The target is UPF0367 protein Synpcc7942_1638, from the Terrabacteria group.

Target sequence: MYILEISLKFTPMPVSVQRKEAEAAQAAYQQVVEALRSGQPSVLELHCEFQAEKKLAVLTSEIASVQLYEKSGGSATVKRPGFAVIGE

Starting antibody Fv, numbered sequentially along each chain: VH: QVQLVQSGAEVKKPGASVKVSCKASGYTFTDYFIHWVRQAPGQGLEWVGWIDTEDGDSFYAQKFRGRVTMTRDTSISTAYMELSRLRSDDTAVYYCARFPDLSSKEEDLEDPWGRGTLVTVSS VL: QAVLTQPPSVSGAPGQRVTISCTGSSSNIGGGVHVHWYQQLPGTAPKLLIYENNKRPSGVPDRFSGSKSGTSASLAITGLQAEDEADYYCQSFDAKTSEKVFGGGTQLTVL

Co-folded model of the target and the binder:
Amino acid sequence: MYILEISLKFTPMPVSVQRKEAEAAQAAYQQVVEALRSGQPSVLELHCEFQAEKKLAVLTSEIASVQLYEKSGGSATVKRPGFAVIGE
Amino acid sequence: QVQLVQSGAEVKKPGASVKVSCKASGYTFTDYFIHWVRQAPGQGLEWVGWIDTEDGDSFYAQKFRGRVTMTRDTSISTAYMELSRLRSDDTAVYYCARFPDLSSKEEDLEDPWGRGTLVTVSS
Amino acid sequence: QAVLTQPPSVSGAPGQRVTISCTGSSSNIGGGVHVHWYQQLPGTAPKLLIYENNKRPSGVPDRFSGSKSGTSASLAITGLQAEDEADYYCQSFDAKTSEKVFGGGTQLTVL
């Protein structure tokens, strides 16, 4: 399972969405990175694969950082994915 | 050597169901998703969905939701795809496959597609 | 309908170079996702030819190469041989639907 975690400016609690498949996780991460580069769209919408009713919308201008990491089953250990993250 | 061996051809009437099997060998079955792809005669490839062989979770293309069910039996390293309420336009070769895993090194990728299972739906 | 657009057919003479295009959108190829290419010889299952845009699996000759730019990808085949006569599919991922998506396929004829 992969966690896409977004930190917002002036907000102490990050927001997150989950992805089951590595390619879906990579795509969601790149979507956020491209929004940060271009400033578009002004409102970024993301869905969560594990909470089907969870929808996330953030102002692109308010994003401070984005992280993608793998969460091991039954463990607090965070795995680093082996796939490329920037420009791929 | 990595292999995916599929069940034999099926002939079905409209409204019936079909269940195709895909037995994996030569690798740790639970380490990789199994994807299902179909190809109607003379047509292109169409992705059906995937199953996570470790926990049995699945995800289906919207076109097939409500009609497709993917399962697996880890004790025999076998994945299954069942398609219900068959129509004549479900006539196709159904492949099981491993897709490239972005979290692993790809230098030793095999060719991990099954040979396909022809499902013919005719009245 | 295929989500990714490929030309239905291309042709070339032995020894020539051909290219096969694959055009998507901002929700797939343009969203920074990978493109993979498959070769399907007549009567056989598809075989992975190029993965992660431009990488070759072991056993695939270096006359096959891939590239990606913007919302499009391209497969190039140099030194064309009779055995290259096959159907070629691009495959990617659509971030809006979370689905794997294929191109419509390109039939390569070696004249």

Every structure and binding outcome here comes from computation, not experiment.

Q: Heavy-chain W50 rests against target K20, and heavy-chain L102 against target A22 and E23. Is a design with W50G and L102N predicted to bind more tightly than the starting antibody, our reference?

A: No; predicted binding is weaker, and the complex cannot be modelled reliably. Lost nonpolar packing at either site may be responsible.

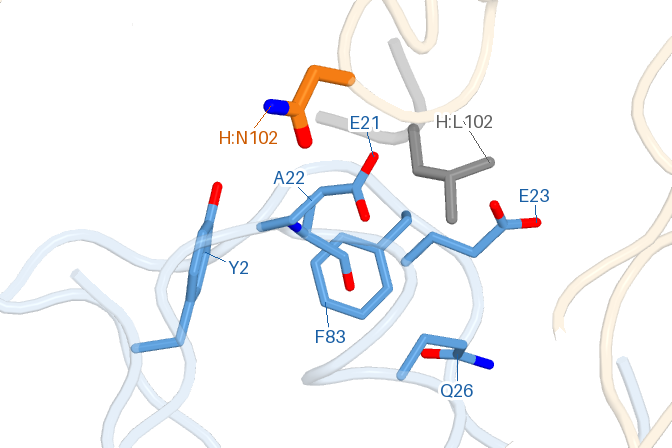
Heavy-chain L102N is overlaid on the reference pose near target A22 and E23, with the old side chain gray, the new one orange and target residues blue. These views use one predicted model apiece and draw its polar contacts as dashes; the text follows the consensus of the predictions, so the two can differ.

Q: Heavy-chain F33 contacts target K20 and E21, heavy-chain D52 salt-bridges to K20, and light-chain H34 grazes target E23 and E88. In which direction do F33W, D52E and H34R push predicted binding?

A: Downward, with no dependable pose. The larger side chains may crowd the interface, but their effects cannot be separated.

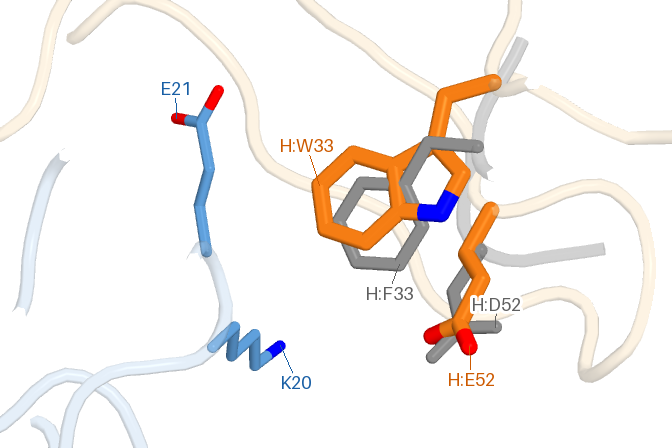
Heavy-chain F33W and D52E appear with target K20 and E21.

Q: Heavy-chain W50 contacts target K20, light-chain G32 brushes target Q30, and light-chain F93 covers target E23, A24 and A27. With W50L, G32D and F93Y, would we expect a poorer binder?

A: Yes, a poorer one is predicted. Its placement is uncertain, so contacts cannot identify the cause.

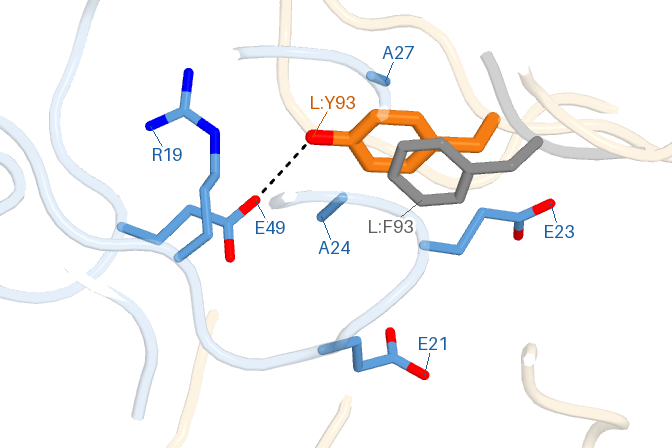
Light-chain F93Y appears near target E23, A24 and A27.

Q: Heavy-chain F33 lies against target K20 and E21, while light-chain A95 just reaches target A27. What is the call on F33K with A95L: keep, cut or indifferent?

A: Indifferent; predicted binding is flat, so the reference stays. In a shifted pose, heavy-chain K33 hydrogen-bonds to the target K20 backbone and light-chain L95 packs against A27. Heavy-chain D52 and D55 lose their salt bridges to K20, perhaps cancelling the gains.

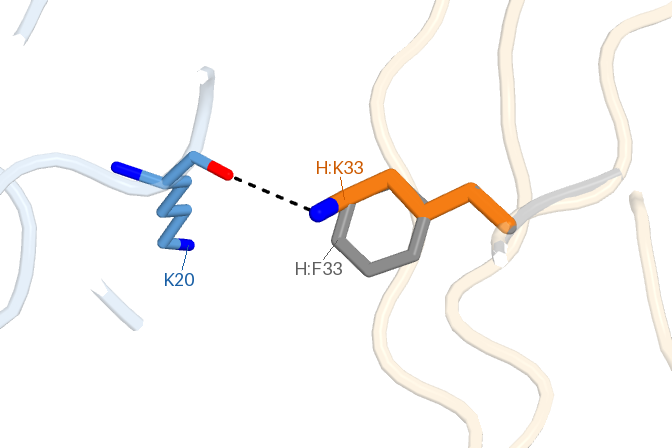
Heavy-chain F33K appears beside target K20, with the reference overlaid on the new pose.

Q: Heavy-chain W50 leans on target K20. Does W50Q alone tighten predicted binding?

A: No; predicted binding weakens, and no clear pose emerges. Glutamine probably cannot replace the broad aromatic face that supports the lysine.

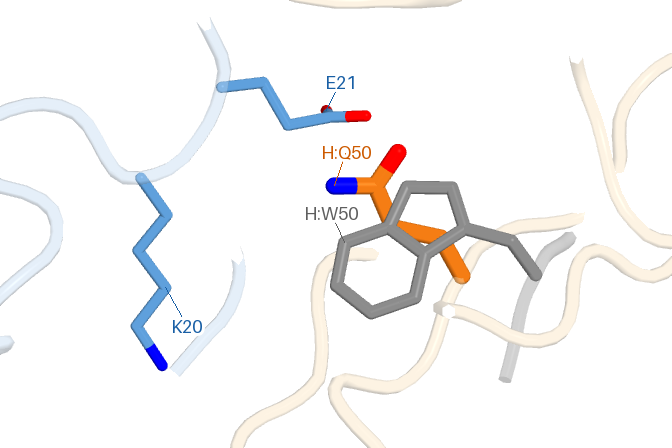
Heavy-chain W50Q appears with target K20 and E21.

Q: Heavy-chain E110 has no lasting target contact, while light-chain F93 touches target E23, A24 and A27. Which way do E110L and F93I push predicted binding?

A: Sharply upward, making this design the reference. Light-chain I93 packs only against target A24. Light-chain H36 now hydrogen-bonds to target E23 and the light-chain A95 backbone to target R19, while heavy-chain F59 meets target E49. The smaller isoleucine may let its neighbours settle closer, though E110L could contribute indirectly.

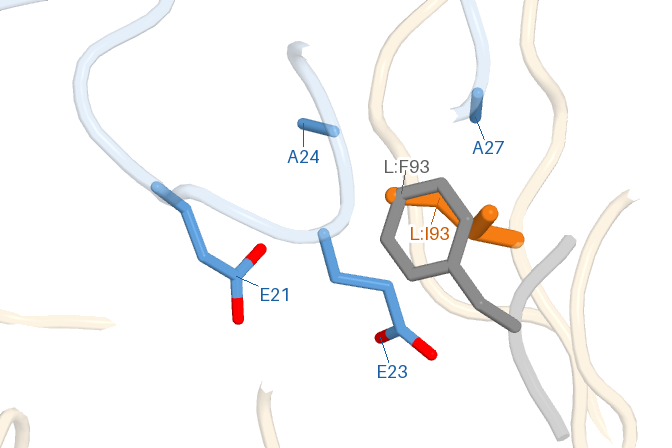
Light-chain F93I appears near target E23, A24 and A27.

Q: Heavy-chain W50 and F59 contact target K20 and E49, respectively. Suppose W50H and F59K were present. Would the model give a poorer binder?

A: Yes, a far poorer one is predicted. Heavy-chain H50 only grazes target E21, and K59 finds no stable partner. Light-chain backbone bonds to target R19 also vanish, suggesting that one or both original rings help seat the wider interface.

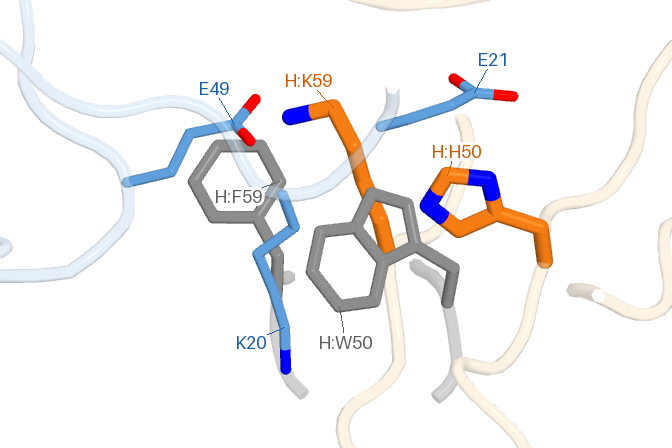
Heavy-chain W50H and F59K appear with target K20, E21 and E49.

Q: Light-chain T97 lightly touches target R19 and H47. Keep, cut or indifferent on T97I?

A: Indifferent; computed binding is level, and threonine stays. Isoleucine packs against target H47, but heavy-chain L102 leaves target A22 and light-chain S98 loses its bond to target R19, plausibly an even trade.

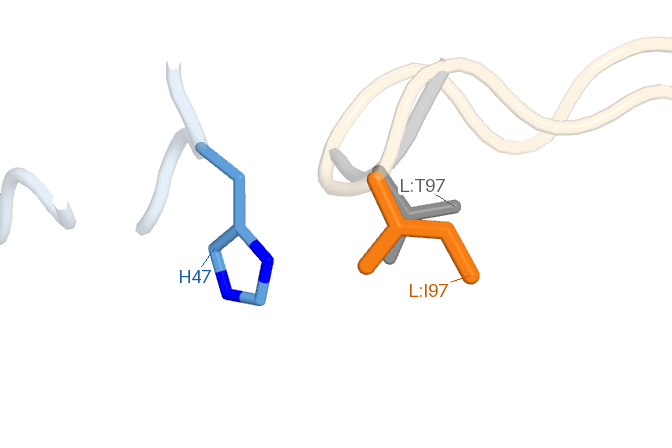
Light-chain T97I appears beside target H47.

Q: Light-chain G31 skims target Q30 and Q31, and neighbouring G32 skims Q30. Light-chain K100 salt-bridges to target E21 and E23. Are G31H, G32T and K100N together expected to tighten binding?

A: No; predicted binding is much weaker, without a trustworthy pose. Removing the positive charge beside two glutamates is a likely cost, although replacing the glycines could also strain their loop.

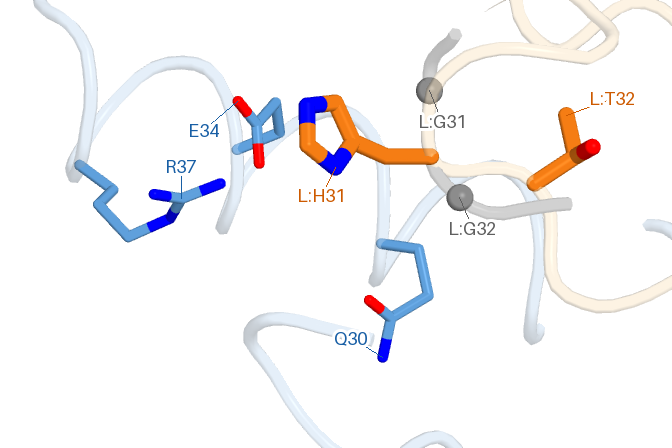
Light-chain G31H and G32T are overlaid on the reference pose near target Q30, E34 and R37.

Q: Heavy-chain H35 makes slight contact with target E21, as light-chain G32 does with target Q30. Where do H35V and G32S push modelled binding?

A: Nowhere; it stays about level, and neither is retained. The valine has no consistent contact, while the serine rests against Q30. That gain may be offset by losses, including the salt bridge from light-chain K100 to target E23.

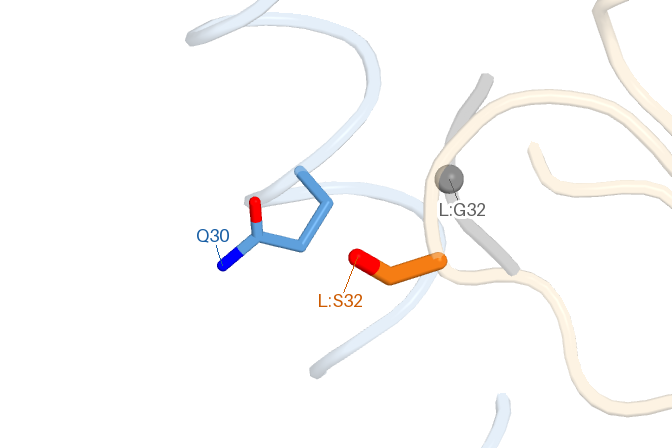
Light-chain G32S appears beside target Q30.

Q: Heavy-chain F59 sits against target E49. Would F59Y be expected to make a poorer binder?

A: No, it is predicted to be about as good, and the reference stands. Tyrosine keeps the same packing, so its hydroxyl apparently adds little.

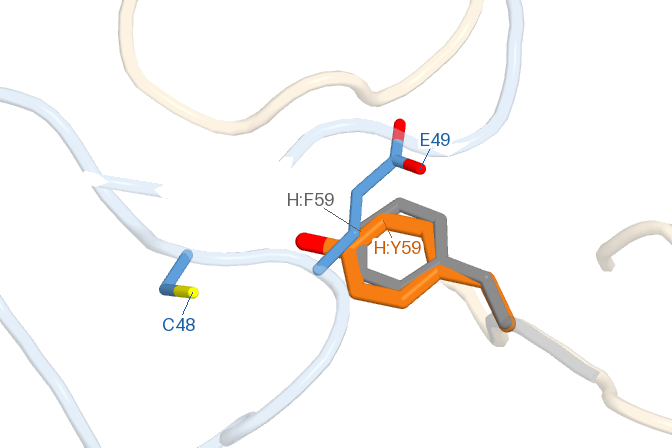
Heavy-chain F59Y appears with target C48 and E49.

Q: Heavy-chain S104 has no persistent contact with the target. What is the call on S104Y: keep, cut or indifferent?

A: Keep; predicted binding improves, giving a new reference. The tyrosine only brushes target K79, but heavy-chain H35 and W50 gain hydrogen bonds to target E21. The benefit seems indirect, perhaps through a change in loop shape.

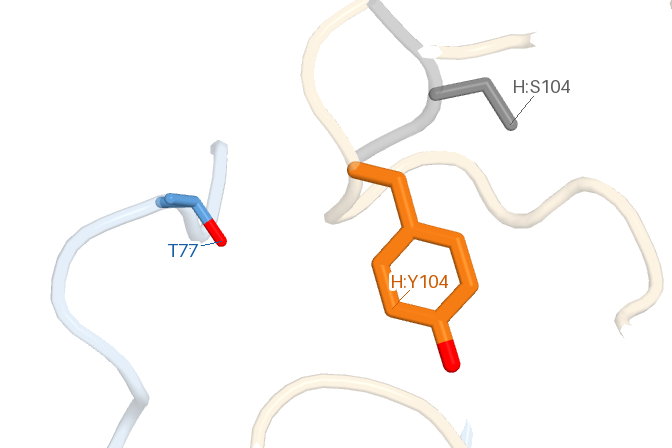
Heavy-chain S104Y appears with target T77, with the earlier design overlaid on the new pose.

Q: Heavy-chain D57 salt-bridges to target K20 and packs against target K20 and F50. Heavy-chain D101 touches target E21 and A22 and hydrogen-bonds to the A22 and E23 backbone, despite the nearby negative charges. Do D57I and D101N tighten predicted binding?

A: No; it is predicted to be far weaker. The isoleucine keeps the packing but loses the salt bridge, and the asparagine merely grazes A22. The lost polar bonds probably outweigh any relief from repulsion.

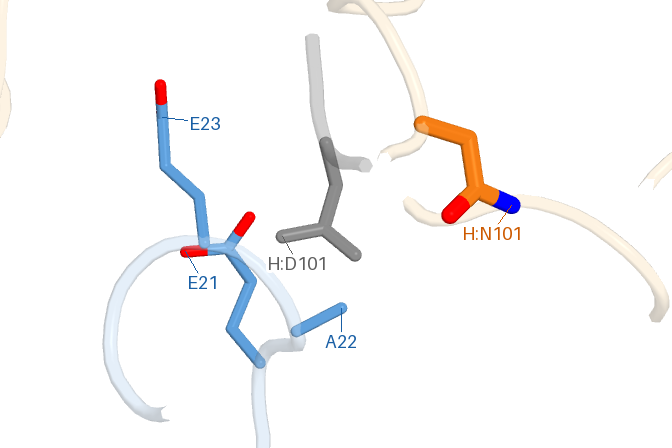
Heavy-chain D101N appears with target E21, A22 and E23.

Q: Light-chain S27 brushes target Q31. Light-chain K96 packs against target E45 and H47, its backbone bonding to target R19 and H47. Light-chain K100 pairs with target E21 and E23. In which direction do S27N, K96A and K100Q push computed binding?

A: Steeply downward. Light-chain N27 gains a hydrogen bond to Q31, and A96 keeps the backbone bonds without the packing, but Q100 forms neither salt bridge. As with K100N, lost charge is a plausible cause, though neither design isolates it.

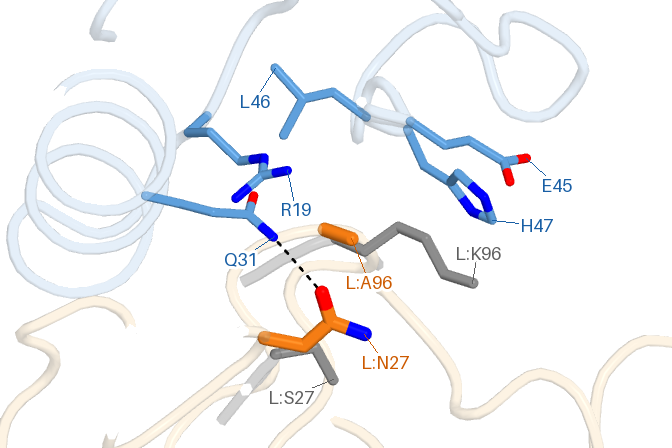
Light-chain K96A and S27N appear with target R19, Q31, E45 and H47.

Q: Heavy-chain D101 bonds to the target backbone at A22 and E23, close to two glutamates. Suppose D101Y were present. Would we predict a poorer binder?

A: Yes, a much poorer one is predicted. The tyrosine hydrogen-bonds to target Y2 and touches A22, but the pose shifts and the backbone bonds disappear, along with those from heavy-chain H35 and W50 to target E21. The ring probably fits poorly here.

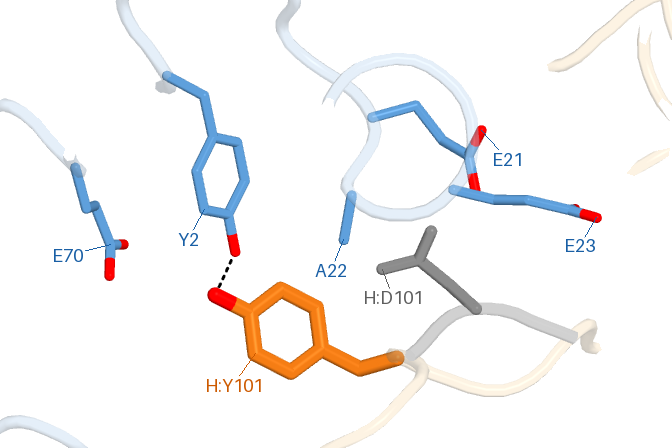
Heavy-chain D101Y appears with target Y2, E21, A22 and E23.

Q: The same backbone-binding heavy-chain D101 shares its negative charge with target E21 and E23. Keep, cut or indifferent on D101R?

A: Cut; predicted binding worsens. The pose moves, and arginine scarcely reaches target A22. Aspartate likely caps the start of the target helix, where exposed backbone NH groups favor a short, negative side chain. That would explain why asparagine, tyrosine and arginine all lose these bonds.

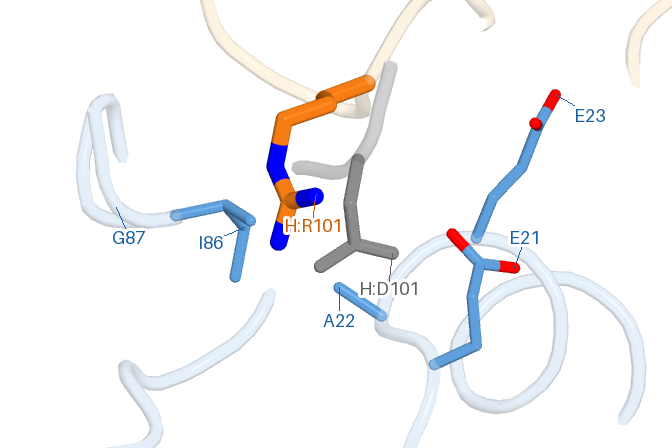
Heavy-chain D101R appears near target E21, A22 and E23.

Q: Heavy-chain F33 contacts target K20 and E21, and heavy-chain E106 has no regular target partner. Light-chain K96 touches target E45 and H47, with backbone bonds to target R19 and H47. Are F33I, E106L and K96T predicted to tighten binding?

A: Yes, modelled binding is tighter, and all three are kept. Heavy-chain I33 preserves the packing, while L106 stays unengaged. Light-chain T96 retains the backbone bonds and E45 contact and adds a hydrogen bond to target Q31. That may outweigh the lost bond between heavy-chain W50 and target E21, but no single substitution can be credited.

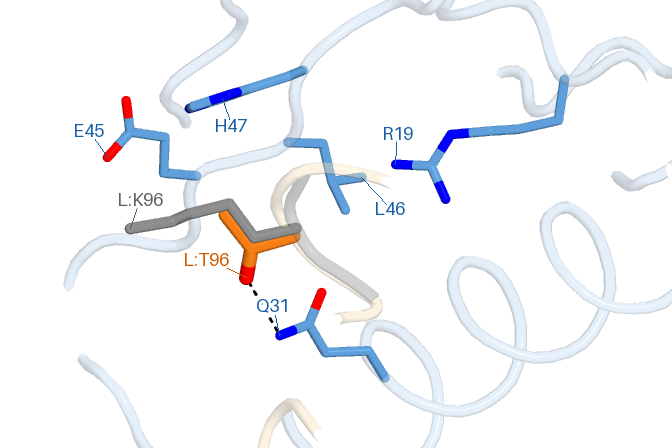
Light-chain K96T appears with target R19, Q31, E45 and H47.

This design is the best overall and is predicted to bind far better than the start. It carries heavy-chain F33I, S104Y, E106L and E110L with light-chain F93I and K96T.

Final sequence: VH: QVQLVQSGAEVKKPGASVKVSCKASGYTFTDYIIHWVRQAPGQGLEWVGWIDTEDGDSFYAQKFRGRVTMTRDTSISTAYMELSRLRSDDTAVYYCARFPDLSYKLEDLLDPWGRGTLVTVSS VL: QAVLTQPPSVSGAPGQRVTISCTGSSSNIGGGVHVHWYQQLPGTAPKLLIYENNKRPSGVPDRFSGSKSGTSASLAITGLQAEDEADYYCQSIDATTSEKVFGGGTQLTVL

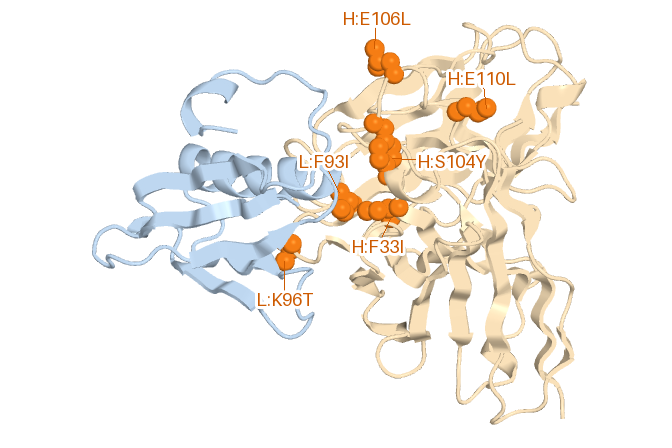
The final complex shows the target in pale blue and the antibody in pale orange, with substituted side chains as orange spheres.

The predictions favor a binder that matches the charges along target K20 to E23: aspartates at heavy-chain 52, 55 and 57 around K20, and lysine at light-chain 100 beside E21 and E23. Heavy-chain H35 and light-chain H36 add hydrogen bonds to those glutamates. At heavy-chain 101, aspartate is preferred despite the like charges, apparently because it binds the helix backbone.

For packing, the models favor tryptophan at heavy-chain 50 and accept phenylalanine or tyrosine at heavy-chain 59. Tyrosine at heavy-chain 104 helps, probably indirectly. Isoleucines at heavy-chain 33 and light-chain 93 and threonine at light-chain 96 suit the interface, though each arrives with other substitutions. The backbone at light-chain 95 and 96 should stay within bonding reach of target R19 and H47.

The predictions argue against shrinking heavy-chain W50, replacing heavy-chain D101 on charge grounds alone and, less certainly, neutralizing light-chain K100 or heavy-chain D57.